# Mutating a nanobody against a Devosia pacifica DUF2336 protein

The nanobody covered a mostly helical surface of a DUF2336 domain-containing protein from Devosia pacifica. This surface mixed glutamates and a few basic residues with valine and leucine side chains, and it extended onto nearby loops. All structures and binding effects described here were predicted by computation, and none should be taken as an experimental result.

Target sequence: MVLEFLRQPLRTALQRASELARGSLDTREALVELCGANEEALGEKDVLDDALLRAEVQNNLGAALVMLSQHETNESTQKKLLATALRCLGGALQIRTRSVVPREWAITKTNLALAHLQRYRLVGDQIDIMAGRVDVDLARAMFAEMGLEDEKTWAEAVRRQLLSAGKARS

Starting nanobody: QVQLQESGGGLVQAGGSLRLSCAASGNTLSSYSMGWYRQAPGKEREFVAAIFLAGITLYADSVKGRFTISRDNAKNTVYLQMNSLKPEDTAVYYCASVSQDYWGQGTQVTVSS

Folding the sequences together gives this model.
């Protein structure tokens, strides 16, 4: 069997990020690699020149940073990862608007709610629960309106986690 | 595209220090999150440290508090400061992009007891 196209490693970071996202993401090292690939993709010409593609990479980087924060134990590092994730997801929302790309907007809102949930678990500021609830309720309503049942189920699970975390008492 | 070359390895006694350098050519490191990995004989390569474009640093549990990753974009170089070295740190150390698309050739670090 000739696999010459498989031995052509001239791949974009975007292609690498897509491949990594489909793999196992249950280790810190896999998530570090995924974050790195998405960061590199943000510097590629095709991504810089395409706003919606840039927003997709920003969304994916933000989500990967939230996931990575769950594998980190140092509180200062977790805060930095979550702050960076919130900035990436916010950047994606500058482009992904409800009127232009409603499904993608709702996906990013759900990821933003997850970022708020993780920061609440770390810092305990009630503003994060409040912001996360607003974001996920907006996303859930959009997924329902569009008949996107798998995405709606996902948003409902995130909402349940926010409610459970907010009810936990000292 | 980017060529990476490690330097600064060598033989050092336990408790000692070394600073590894990773110089890049052919492209600028300012576009890449960079990391250090190591491989001891007969073992799988393992993650040591990373520095993201945003400046966030991450470390393997085995090196936290002893190793520090940094970068100097003006010199197109990434560093790994290794303090309080242990024999268990003996390995070939590789500089790489965090995506693992670009790798250096490695530099040997040997820590004697």

In the starting model, the binder's CDR2 lay against target residues including V32, L68 and L81, while CDR1 and CDR3 met the stretch from V32 to E40. Each mutant was built from, and compared with, the parent sequence, meaning the best design up to that point.

## Q100F

The CDR3 mutant Q100F was predicted to bind much more weakly. Glutamine had rested against target E33 and hydrogen-bonded to it, whereas the mutant could not be placed reliably on the target. Phenylalanine cannot donate that bond, and its nonpolar ring was probably a poor neighbor for a carboxylate.

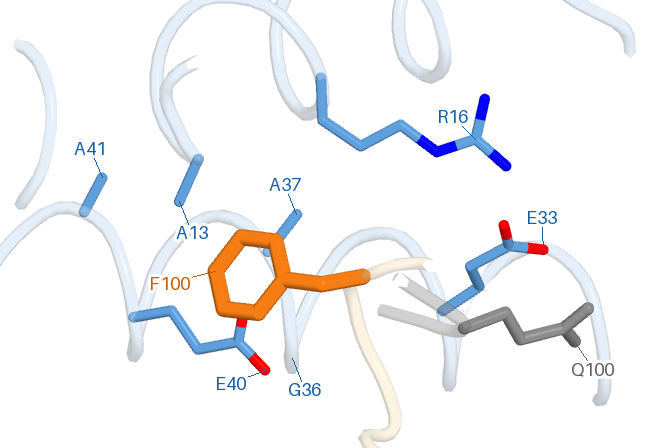
Q100F laid onto the earlier pose near target E33, with the old side chain in gray, the new one in orange and target residues in blue. Here and below, any dashes link polar atoms that lie close in one sampled model; the description keeps to bonds found in a majority of the models.

## L53Y

In CDR2, L53Y was expected to hurt binding severely. Leucine had leaned on target E39, and with tyrosine no dependable binding arrangement emerged. The larger, more rigid side chain may have fitted this spot poorly.

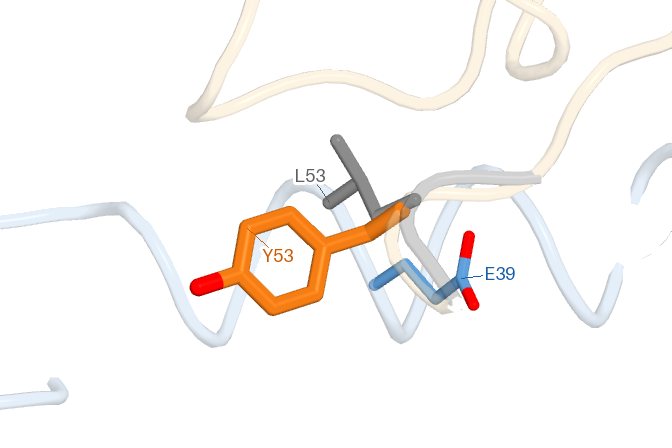
L53Y beside target E39.

## I56P

Much weaker binding was also predicted for I56P. This CDR2 isoleucine had nestled against target K80 and L81, but the mutant's position was uncertain. Proline has a shorter reach and restricts the backbone, so it may have both removed packing and distorted the loop.

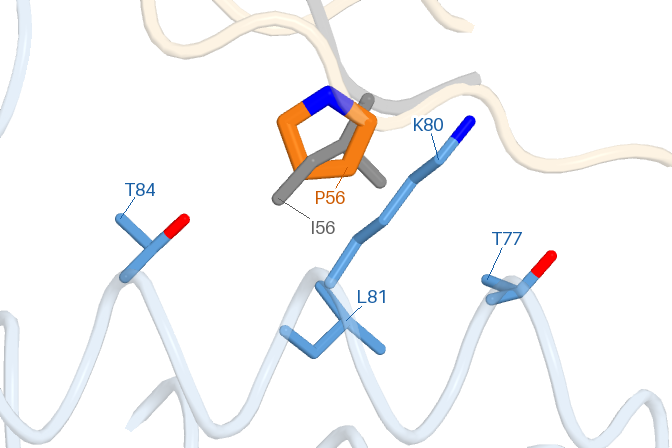
I56P with target T77, K80, L81 and T84.

## S97N

The CDR3 mutation S97N left predicted binding essentially unchanged and was not kept. Serine had only grazed target E40, while the longer asparagine formed a hydrogen bond to it. Polar groups give up water to pair with each other, which may have cancelled the gain.

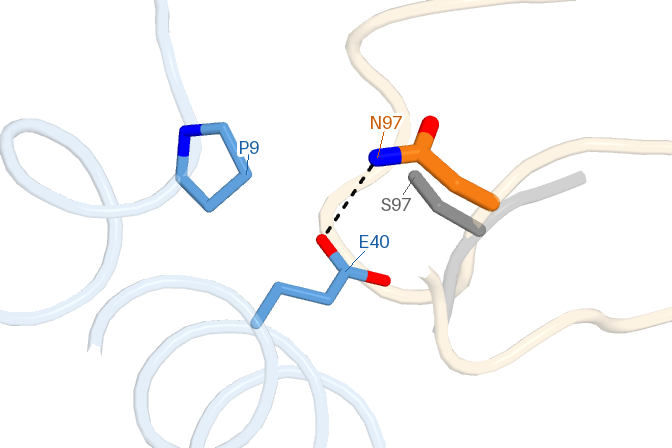
S97N near target P9 and E40.

## Q100K

Q100K was predicted to bind much more tightly and became the parent sequence. Lysine still lay against target E33, but replaced glutamine's hydrogen bond with salt bridges to target E29 and E33. Elsewhere, binder D101 lost its salt bridge to target R11. Taken with Q100F, this suggested that the acidic patch preferred a polar partner, especially a positively charged one.

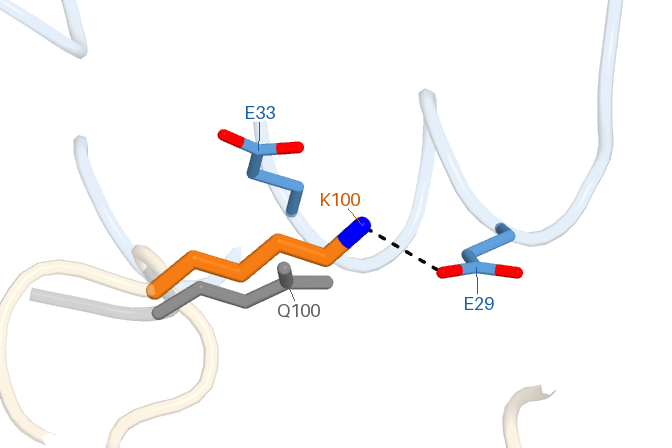
Q100K with target E29 and E33.

## F52V

Made in the new parent sequence, F52V was expected to hurt greatly. The CDR2 phenylalanine had spread across target V32, C35, E39 and L68, and the valine mutant yielded no trustworthy complex. Although hydrophobic, valine was probably too small to cover this largely nonpolar patch.

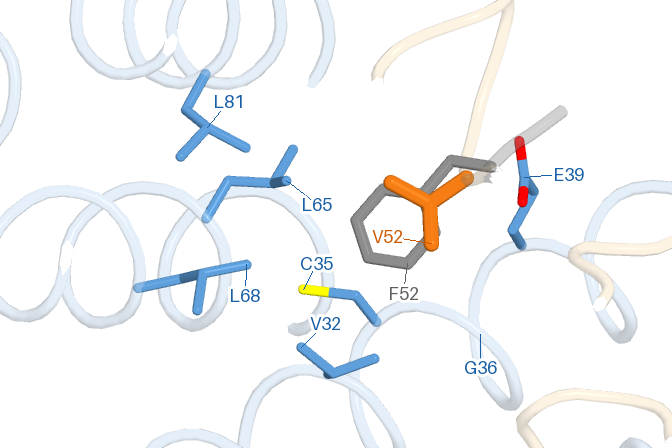
F52V among target residues including V32, C35, E39 and L68.

## Y59K

With Y59K in CDR2, the nanobody was predicted to bind more weakly. Tyrosine and lysine made the same backbone hydrogen bond to target R28, so the contacts did not explain the decline.

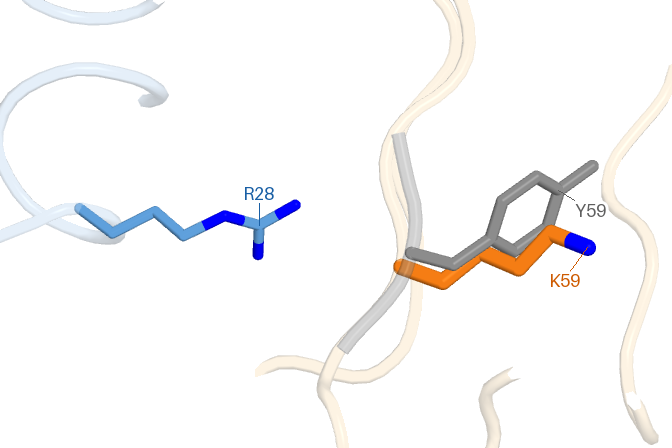
Y59K next to target R28.

## S33H

Predicted binding fell sharply with the CDR1 mutation S33H. In the parent sequence, serine hydrogen-bonded to target E39 and had a backbone hydrogen bond with target E40. The mutant had no well-defined placement, perhaps because an imidazole ring needed more room than this close approach allowed.

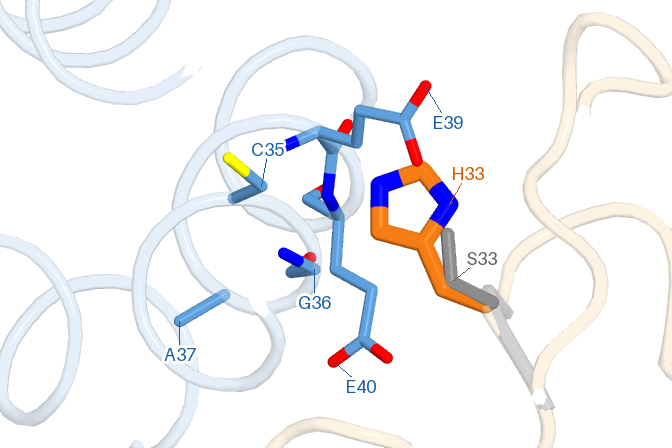
S33H superimposed on the earlier pose, with the target stretch from C35 to E40.

## A50W

The CDR2 mutation A50W was expected to hurt. Alanine had scarcely reached target V32, whereas tryptophan pressed against both V32 and E29. The added contact may have come at the cost of crowding, or of shielding the charged E29 from water.

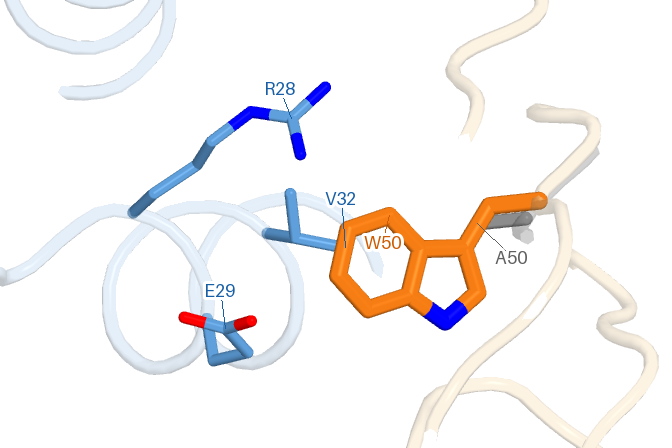
A50W with target R28, E29 and V32.

## V98R

The V98R mutant was predicted to bind far more weakly. This CDR3 valine had sat against target V32, E33 and G36, and with arginine the binding geometry became uncertain. Despite the glutamates nearby, a long charged side chain probably could not replace a compact one lying against the helix.

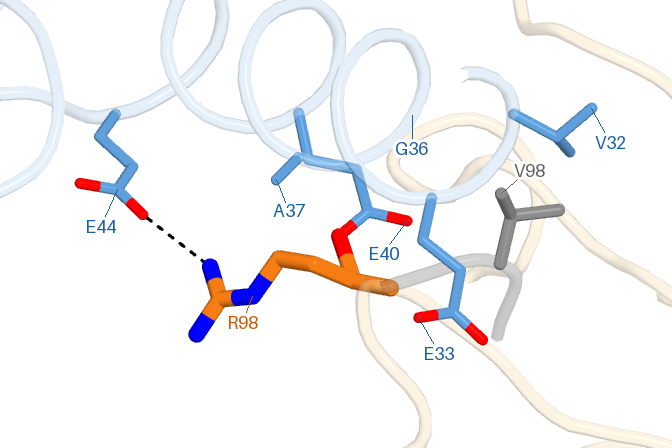
V98R near target residues including V32, E33 and G36.

## F52Y

Though chemically modest, F52Y was expected to hurt binding badly. Phenylalanine's contacts with target V32, C35, E39 and L68 gave way to a complex that could not be modelled with confidence. The added hydroxyl may have lacked space or a polar partner. Together with F52V, this pointed to a site sensitive to both size and polarity.

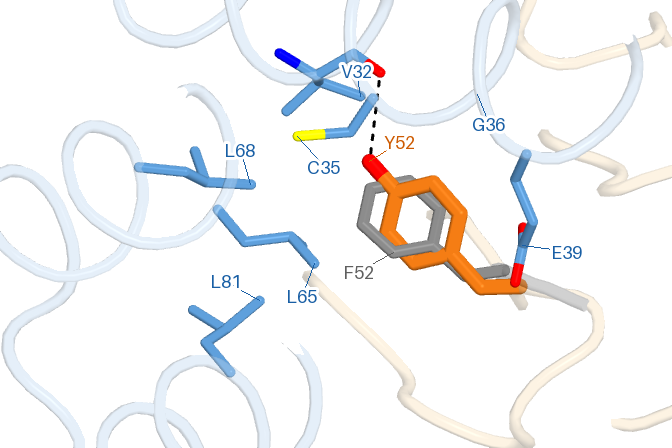
F52Y with surrounding target residues, including V32, C35, E39 and L68.

## L53F

A large loss of binding was predicted for L53F. Like leucine, phenylalanine touched target E39 and kept a backbone hydrogen bond with it, leaving no obvious cause in the contacts. The similar result for tyrosine suggested that aromatic rings were unwelcome here.

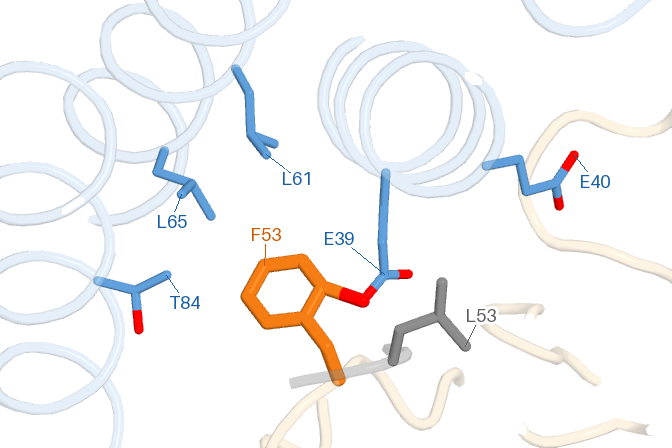
L53F near target E39, E40, L61, L65 and T84.

## S33R

S33R was predicted to make the nanobody bind much more weakly. Serine had hydrogen-bonded with target E39 and, through the backbone, E40, but the mutant found no convincing fit. Arginine can pair with glutamate, so size was the likelier obstacle, as with histidine.

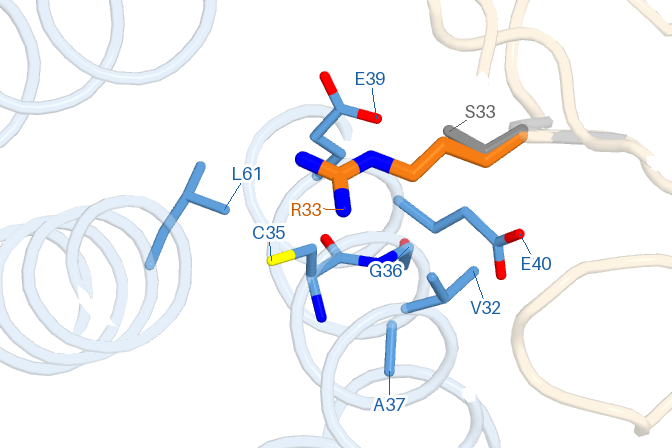
S33R overlaid on the earlier pose near target residues including G36, E39 and E40.

## D101R

The CDR3 charge reversal D101R was expected to help, and it joined Q100K in the parent sequence. Aspartate had touched target Q8 and hydrogen-bonded to target T12, but it also sat near the negative charge of target E40. Arginine instead formed a salt bridge with target E44.

Elsewhere, binder F52 lost contact with target E39, and binder V98 with target G36. Exchanging repulsion for attraction apparently outweighed these losses.

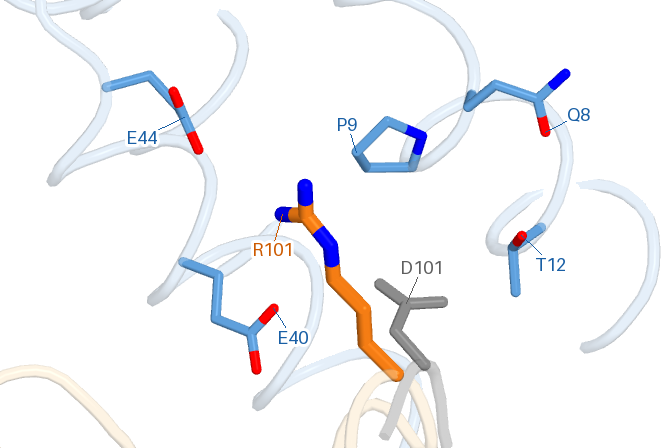
D101R with target Q8, P9, T12, E40 and E44.

## T28S

T28S made no appreciable difference to predicted binding and was not carried forward. Neither threonine nor serine made a consistent contact with the target from this CDR1 position, so losing a methyl group probably mattered little.

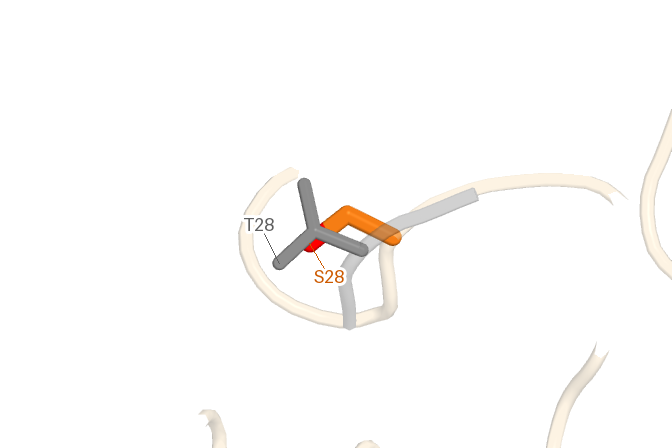
T28S, with no target residue near enough to be drawn.

## Q100K and D101R together

The best design carried Q100K and D101R. It was predicted to bind much more tightly than the starting nanobody, and its interface was modelled with confidence.

Final nanobody: QVQLQESGGGLVQAGGSLRLSCAASGNTLSSYSMGWYRQAPGKEREFVAAIFLAGITLYADSVKGRFTISRDNAKNTVYLQMNSLKPEDTAVYYCASVSKRYWGQGTQVTVSS

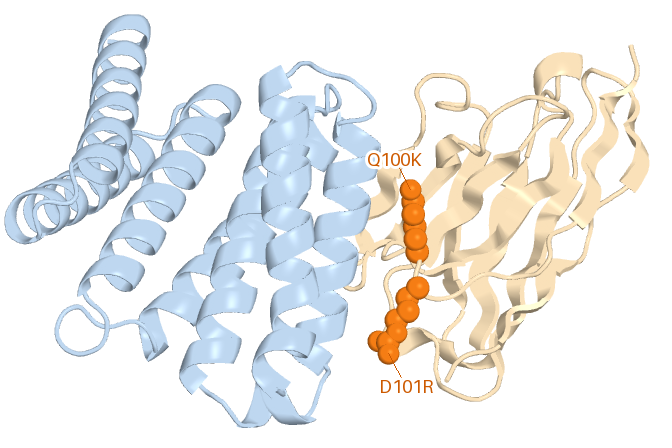
The final complex, with the target in pale blue, the binder in pale orange and the Q100K and D101R side chains as orange spheres.

## What this target wanted from a binder

The predictions favored long, positively charged CDR3 side chains where they could reach glutamates: binder K100 for target E29 and E33, and binder R101 for target E44. Elsewhere, shape seemed to matter more. The preferred binder residues were a small polar S33 at target E39, an aliphatic L53 against the same glutamate, a nonpolar aromatic F52 over target V32, C35 and L68, and a compact V98 on target V32. Binder I56 supplied a hydrophobic side chain against target K80 and L81.

Other contacts persisted but were never probed. These included binder Y32 and S99 with target E40, and the framework salt bridges from binder D61 to target R28 and from binder K64 to target E72.

In the binder, the predictions argued against bulky residues at 33 and 50, aromatic rings at 53 and 100, proline at 56, and shrinking or hydroxylating F52. Positive charge also had to be well placed: arginine at 33 or 98 and lysine at 59 were all expected to hurt, despite the target's many glutamates.